Client: Which surface does this minibinder cover on its target, a ferritin-like domain-containing protein from a Chloroflexia bacterium?

Target: MPLTTPRELFLHELADAMSAEQQILKMLPELQEEARNSEVREALQEHEAETRQQVENIQEVFRQFGETPETTTCLAMQGIAAEHQALHQEEPPPEILEMANLIGAAKTEHYEMAMYAALVQLAKDLGEDDAAQLLQDNLDQEKAMAVRVETLAREMGQQAIGARA

Starting binder: MSRSELISKLFKKLRALKRFDDEEARELASDIEDALDEYKYSDDDDRDEKFEILEEYYEEIKRLLRRLRRRRRRRRR

Co-folded model of the target and the binder:
């Protein structure tokens, strides 16, 4: 796809977001199985459902533009996944793995917040208000999950370390 | 209810509240968004106090949504 107009840039970035969400969907079942804390597992299960809805919203935006997503790989999400893989090679105990997984989830949520904020603004600049609203719905879900994941990670880390105090 | 659960429910109710075309709804939604930001970026000294504010807003948003939904049903009947 050429990258010569704001519309072309939007469609390119939207395809990148689709790739990011699809990479996240592939990771979530393993993260759920690695969750020892029931609140963490529930949060990850809800996020899987939300991520599937987010893919549907992206697909609807493509339909509204009369376009299909080009094949691409989100390099930022690939990098976050590679950091997780590198941590796994250290073979951490299950409770440390769960803490590390929450840290990675928080990184992922913040990347997605930046991703969707840019997409919302681009859609608004193009005058595509319905598309902007669908992407705003996705952004709102990522904001909510970021707060939730960070709260869980904080409480978990304090329990693992501070309980001896 | 855990903090994670309250946060999840508060965001869901906030999304529902923002769908009303109502001045009180817009004002409360703005206040709750500010409180959520303050909680997210709170430090250790303030975090419990900021969360108590979210608990108070959770009760307030429940009351407002109940009132607005009751009004909407009466007008549509």
């Amino acid at each position: 796809m050429p990258l010569t107009t704001p519309r072309e840039l939007f469609l390119h970035e939207l395809a990148d977001a689709m790739s990011a969400e699809q990479q996240i969907l592939k990771m979530l079942p393993e993260l759920q199985e690695e969750a020892r804390n029931s609140e963490v597992r529930e949060a990850l299960q809800e996020h899987e459902a939300e991520t599937r809805q987010q893919v549907e919203n992206i697909q609807e935006v493509f339909r509204q533009f009369g376009e299909t997503p080009e094949t691409t790989t989100c390099l930022a999400m690939q990098g976050i996944a590679a950091e997780h893989q590198a941590l796994h090679q250290e073979e951490p105990p299950p409770e440390i793995l769960e803490m590390a997984n929450l840290i990675g989830a928080a990184k992922t949520e913040h990347y997605e917040m930046a991703m969707y904020a840019a997409l919302v603004q681009l859609a608004k600049d193009l005058g595509e208000d319905d598309a902007a609203q669908l992407l705003q719905d996705n952004l709102d879900q990522e904001k909510a999950m970021a707060v939730r994941v960070e709260t869980l990670a904080r409480e978990m880390g304090q329990q693992a370390i501070g309980a001896r105090a | 209810m855990s903090r994670s659960e309250l946060i999840s429910k508060l965001f869901k109710k906030l999304r529902a509240l923002k769908r009303f075309d109502d001045e009180e709804a817009r004002e409360l939604a703005s206040d709750i968004e500010d409180a959520l930001d303050e909680y997210k970026y709170s430090d250790d000294d303030d975090r419990d106090e900021k969360f108590e504010i979210l608990e108070e807003y959770y009760e307030e948003i429940k009351r407002l949504l109940r009132r607005l939904r009751r009004r909407r049903r009466r007008r549509r009947r």

Consultant: A helical face, where the target's Ala144, Val147 and Thr151 lie among charged residues such as Arg148, Glu150 and Arg154. All structures and outcomes here are computed, and none is measured. Each trial replaces binder residues in the incumbent, the best design so far, and is judged against it.

Client: Take Phe11Met + Lys12Gln + Arg47Glu. Phe11, in helix 1, rests on the target's Ala144 and Val147, Lys12 grazes its Glu46, and Arg47, in helix 3, lies against its like-charged Arg154.

Consultant: By the model, this is far less likely to bind, and no reliable pose emerges. Losing the ring's nonpolar cover may matter, but the three replacements cannot be separated.

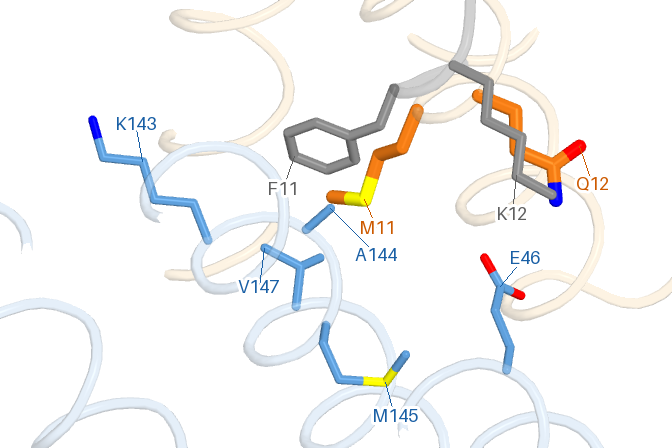
Phe11Met + Lys12Gln near target Glu46, Ala144 and Val147, with old side chains gray, new ones orange and target residues blue throughout the close-ups. Only one of the repeated predictions is pictured each time, with dashes for its possible hydrogen bonds; the description keeps to bonds found in a majority of the models.

Client: And Ser2Glu + Lys40Glu + Arg47Glu? Loop residue Ser2 hydrogen-bonds to target Glu39. Lys40, in helix 2, hydrogen-bonds to target His110, touches Val147 and forms a salt bridge with Glu150.

Consultant: Predicted binding becomes far less likely, with no dependable placement. Two new acids would face the target's Glu39 and Glu150, so repulsion is plausible.

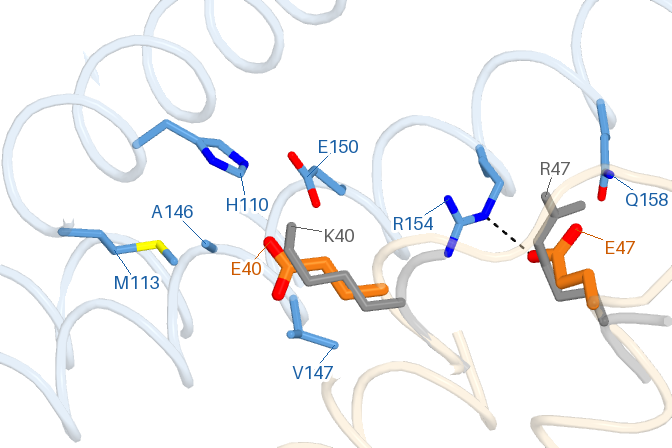
Lys40Glu + Arg47Glu near target His110, Glu150 and Arg154.

Client: What about Ile7Met? This helix 1 isoleucine sits against the target's Val147 and Thr151.

Consultant: The model finds it far less likely to bind and cannot place it confidently. Both side chains are nonpolar, so isoleucine's compact, branched shape probably matters.

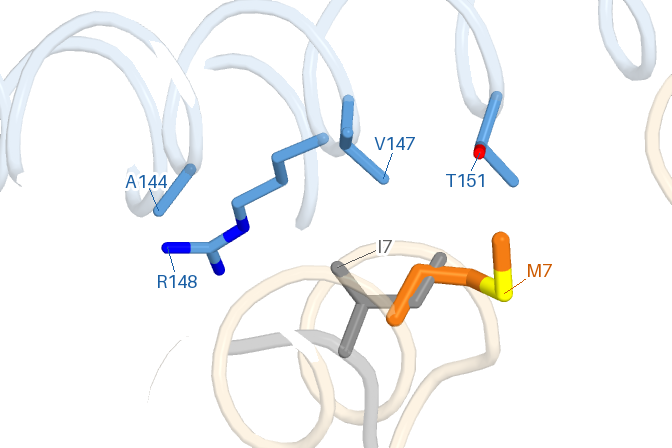
Ile7Met beside target Val147 and Thr151.

Client: Does Lys40Leu differ, replacing the lysine that reaches the target's His110 and Glu150?

Consultant: It is less likely to bind, by the model, and its pose is uncertain. Leucine can make neither polar bond, which may contribute.

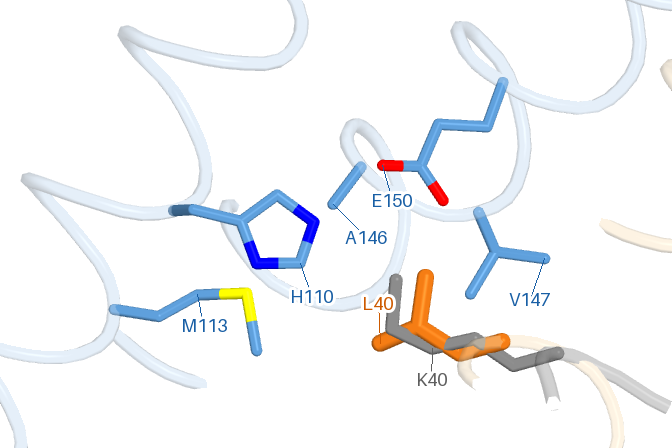
Lys40Leu near target His110, Val147 and Glu150.

Client: Arg3, in helix 1, only brushes the target's Thr151 and Glu155. What does Arg3Ser do?

Consultant: The computed chance of binding drops sharply, leaving no trustworthy pose. Such faint contacts don't explain the loss.

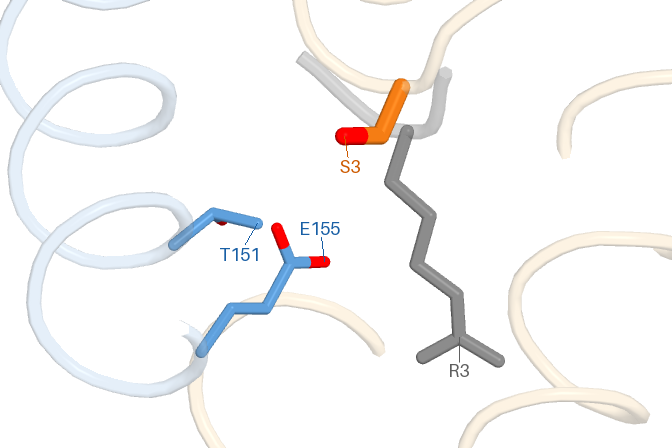
Arg3Ser near target Thr151 and Glu155.

Client: Consider Ser4Arg + Phe11Ile + Lys18Gln, all in helix 1. Ser4 hydrogen-bonds to target Arg148 and touches Leu152, Phe11 covers Ala144 and Val147, and Lys18 grazes Asp140.

Consultant: That combination is far less likely to bind, with no settled pose in the model. Crowding an arginine against the target's Arg148 could be responsible, as could losing the ring.

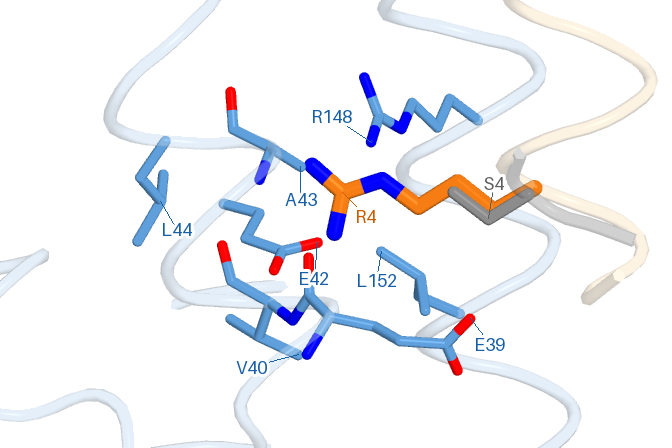
Ser4Arg, laid onto the incumbent's pose, near target Arg148 and Leu152.

Client: How about Lys40Thr, at the lysine bonded to the target's His110 and Glu150?

Consultant: It is about as likely to bind, by the model, so the incumbent stays. The pose shifts: Thr40 makes a backbone hydrogen bond with target Arg154, and binder Phe11 gains target Lys143. Those contacts may compensate, suggesting that the lysine's bonds are not indispensable.

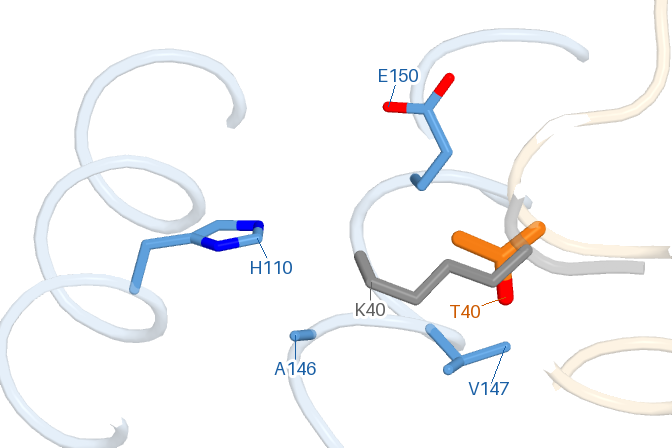
Lys40Thr near target His110, Val147 and Glu150.

Client: And Arg47Trp, where the binder's arginine presses against the target's Arg154?

Consultant: The model rates this far more likely to bind, and it becomes the incumbent. Trp47 lies across the target's Thr151, Arg154, Glu155 and Gln158. It probably helps by removing repulsion while laying a broad ring over those side chains. Binder Arg3 also settles onto target Thr151, and Phe11 reaches Lys143.

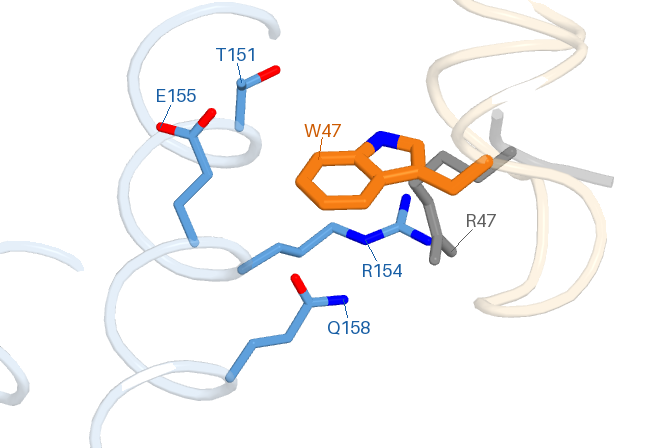
Arg47Trp beside target Thr151, Arg154, Glu155 and Gln158.

Client: From there, what of Lys40Ser + Asp44Tyr + Trp47His? Lys40 keeps its polar bonds, Asp44 in helix 3 forms a salt bridge with target Arg154, and Trp47 covers that four-residue patch.

Consultant: Binding is predicted to be less likely. Ser40 makes a backbone hydrogen bond with target Arg154, Tyr44 finds no lasting partner, and His47 touches and hydrogen-bonds to Arg154 alone. The smaller ring and the lost salt bridges are all suspects.

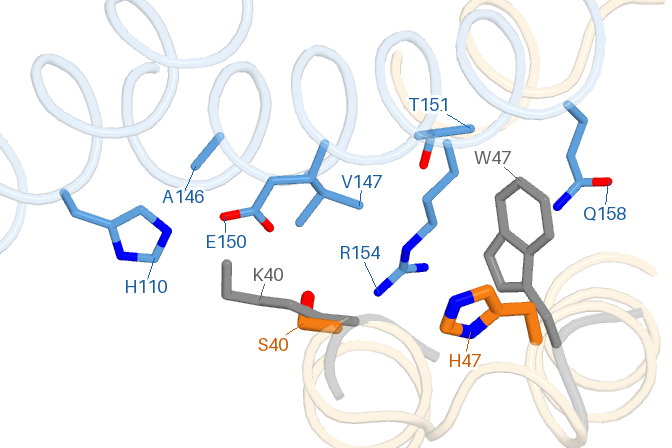
Lys40Ser + Trp47His near target His110, Glu150 and Arg154.

Client: Take Ile7His + Lys12Ala + Arg15Ala, along helix 1. Ile7 contacts the target's Val147, Arg148 and Thr151, while Lys12 and Arg15 form salt bridges with its Glu46 and Asp137.

Consultant: This is far less likely to bind, by the model, which offers no credible pose. A polar ring may fit Ile7's site poorly, though two salt bridges disappear as well.

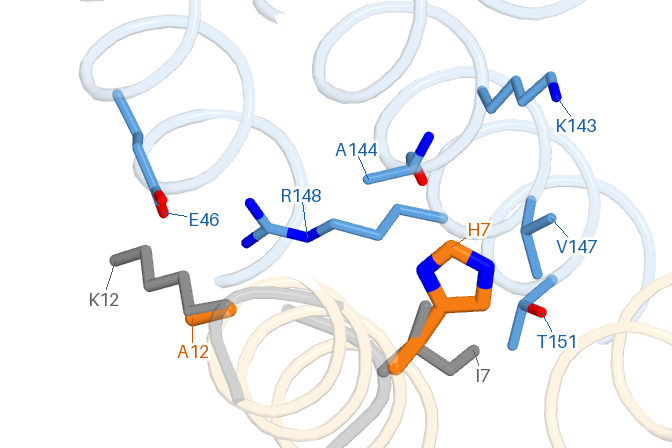
Ile7His + Lys12Ala, laid onto the incumbent's pose, near target Glu46, Val147 and Thr151.

Client: What about Ser4Gln + Ala35Gly + Lys40Met? Ser4 meets the target's Arg148 and Leu152, Ala35 in helix 2 has no stable contact, and Lys40 bonds to target His110 and Glu150.

Consultant: The modelled likelihood of binding falls. Gln4 keeps its partners and adds target Glu39, while Met40 lies on Ala146, Val147 and Glu150 without polar bonds. Binder Ser8 and Lys12 both lose target Glu46. Gly35 still has no partner and might loosen its helix, but no single cause is isolated.

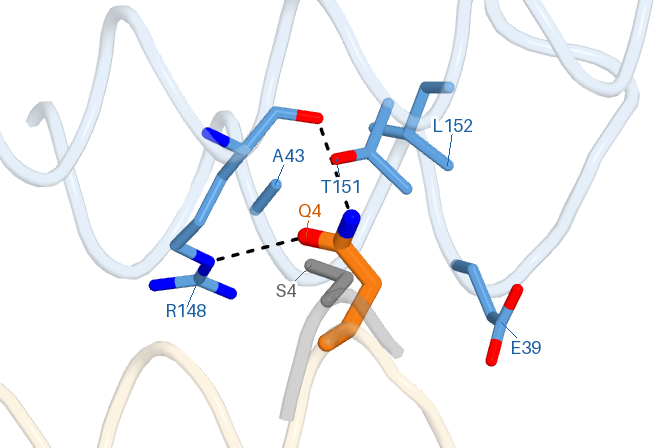
Ser4Gln near target Glu39, Arg148 and Leu152.

Client: And Tyr39Ser? This helix 2 tyrosine leans on target Val147 and hydrogen-bonds to Thr151.

Consultant: By the model, it is far less likely to bind. Ser39 holds no steady contact, and binder Lys40 and Ser42 lose their bonds to the target. Serine has a hydroxyl but apparently lacks the reach and bulk to anchor this region.

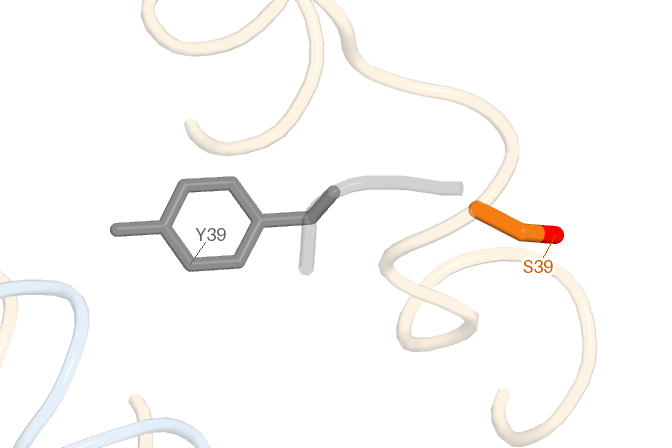
Tyr39Ser, with the old binder laid onto the new pose and no target residue close enough to draw.

Client: Consider Ser2His + Ser8Trp + Tyr39Gln. Ser2 skims target Glu39, Ser8 in helix 1 hydrogen-bonds to Glu46 and touches Arg148, and Tyr39 meets Val147 and Thr151.

Consultant: The prediction is far less likely binding, without a convincing pose. Losing the tyrosine might suffice, although tryptophan could also crowd position 8.

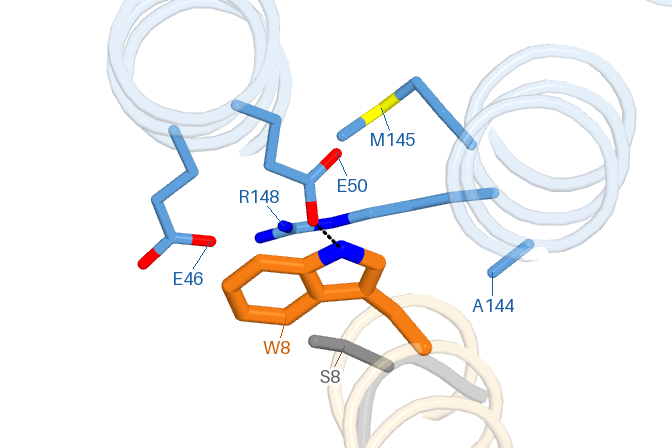
Ser8Trp near target Glu46 and Arg148.

Client: What of Ser4Asn + Glu5Gln + Ser8Lys? Ser4 contacts the target's Arg148 and Leu152, Glu5 has no regular partner, and Ser8 meets its Glu46 and Arg148.

Consultant: Together they make binding more likely, by the model, and form the new incumbent. Asn4 retains both partners, and Gln5 grazes the target's Glu39 and Glu42. Lys8 takes over the salt bridge to target Glu46 from binder Lys12, despite lying against positive Arg148. Removing an acid and adding a base plausibly suits this acidic patch, but the credit belongs to the set.

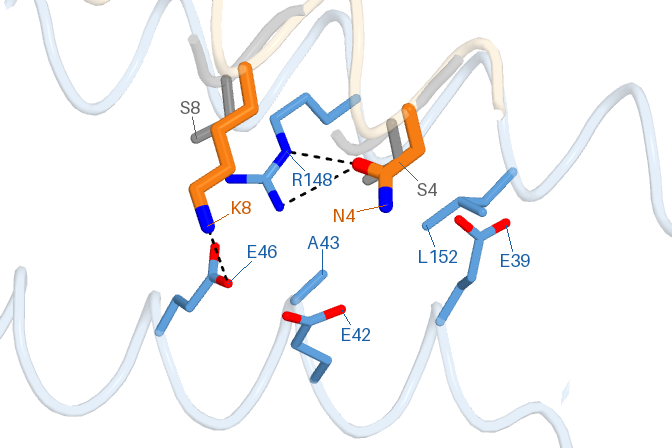
Ser4Asn + Ser8Lys near target Glu46, Arg148 and Leu152.

Client: How does Tyr39Ile fare, replacing the ring against the target's Val147 and Thr151?

Consultant: It comes out far less likely to bind in the model. Ile39 merely brushes the target's Thr151 and Arg154, and binder Arg3 and Trp47 each lose a contact. Neither a hydroxyl nor nonpolar bulk alone seems to substitute for tyrosine.

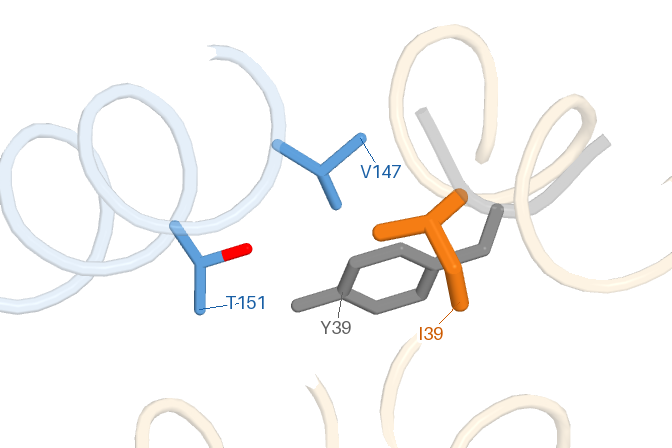
Tyr39Ile near target Val147 and Thr151.

Client: And Gln5Met + Lys8Arg + Lys40Ile? Gln5 grazes the target's Glu39 and Glu42, Lys8 pairs with its Glu46, and Lys40 bonds to its His110 and Glu150.

Consultant: The model judges this less likely to bind. Met5 skims target Glu39, Arg8 reproduces the lysine's contacts, and Ile40 rests on Val147 and Glu150 without polar bonds. That loss echoes Lys40Leu, though the other replacements may contribute.

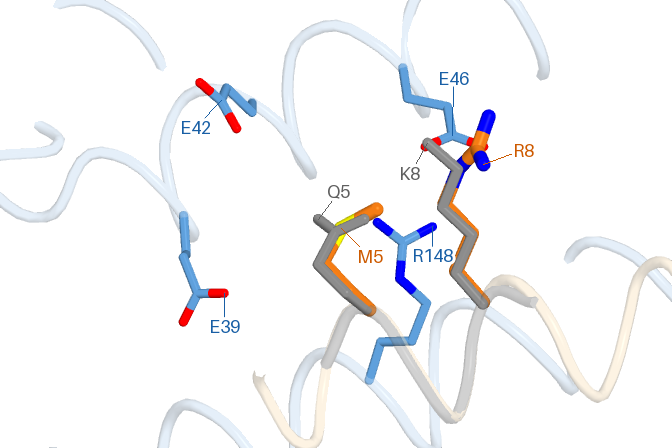
Lys8Arg + Gln5Met near target Glu39, Glu42, Glu46 and Arg148.

Client: What about Arg15Thr? In this incumbent, Arg15 has no persistent target contact.

Consultant: The predicted likelihood of binding is essentially unchanged, and the incumbent stays. Thr15 has no steady partner either, so the position probably contributes little here.

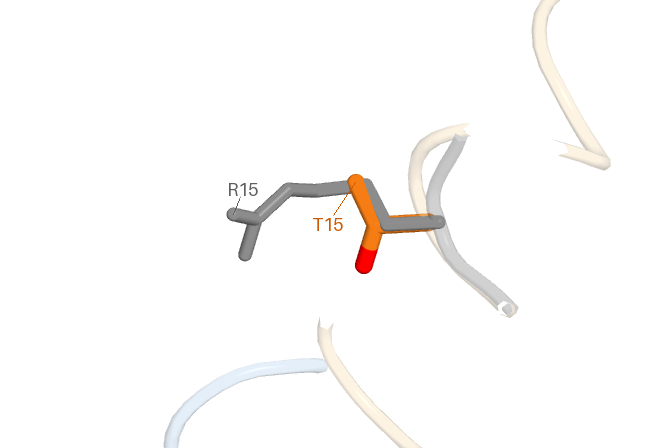
Arg15Thr, with no target residue close enough to draw.

Client: Which design is best overall?

Consultant: The one carrying Ser4Asn + Glu5Gln + Ser8Lys + Arg47Trp. By the model, it is far more likely to bind than the start, with a confidently predicted interface.

Final binder: MSRNQLIKKLFKKLRALKRFDDEEARELASDIEDALDEYKYSDDDDWDEKFEILEEYYEEIKRLLRRLRRRRRRRRR

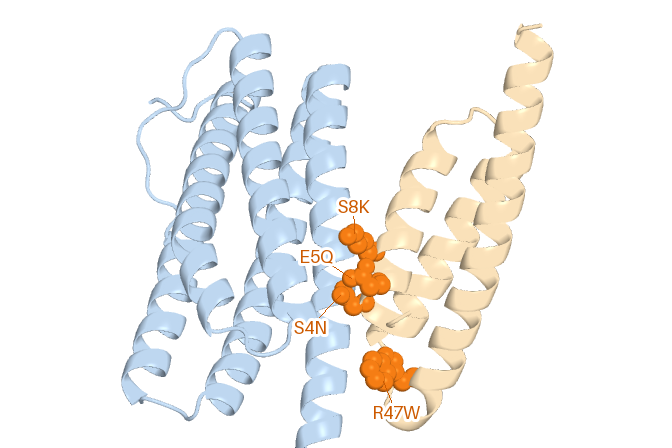
The final complex, with the target pale blue, the binder pale orange and side chains differing from the start as orange spheres.

Client: So what does this target want from a binder?

Consultant: The predictions favor covering the target's Val147 and Thr151 with branched Ile7 and with Tyr39, which supplies both packing and a hydrogen bond. Phe11 adjoins them, though it is never replaced alone. The clearest gain is a broad aromatic at binder position 47, over the target's Arg154 and its neighbours.

Around that core, they favor Asn4, neutral Gln5 and positive Lys8 as a group, facing the target's Arg148 and nearby glutamates. Binder Asp44 pairs with target Arg154, and Lys40 with Glu150, although threonine does about as well at 40. Arg3 is worth keeping despite its modest contacts, while position 15 tolerates threonine.

They argue against methionine at 7, serine or isoleucine at 39, and leucine or probably similar nonpolar residues at 40. Like charges facing each other are best avoided too, unless an opposite charge is also in reach, as it is for Lys8.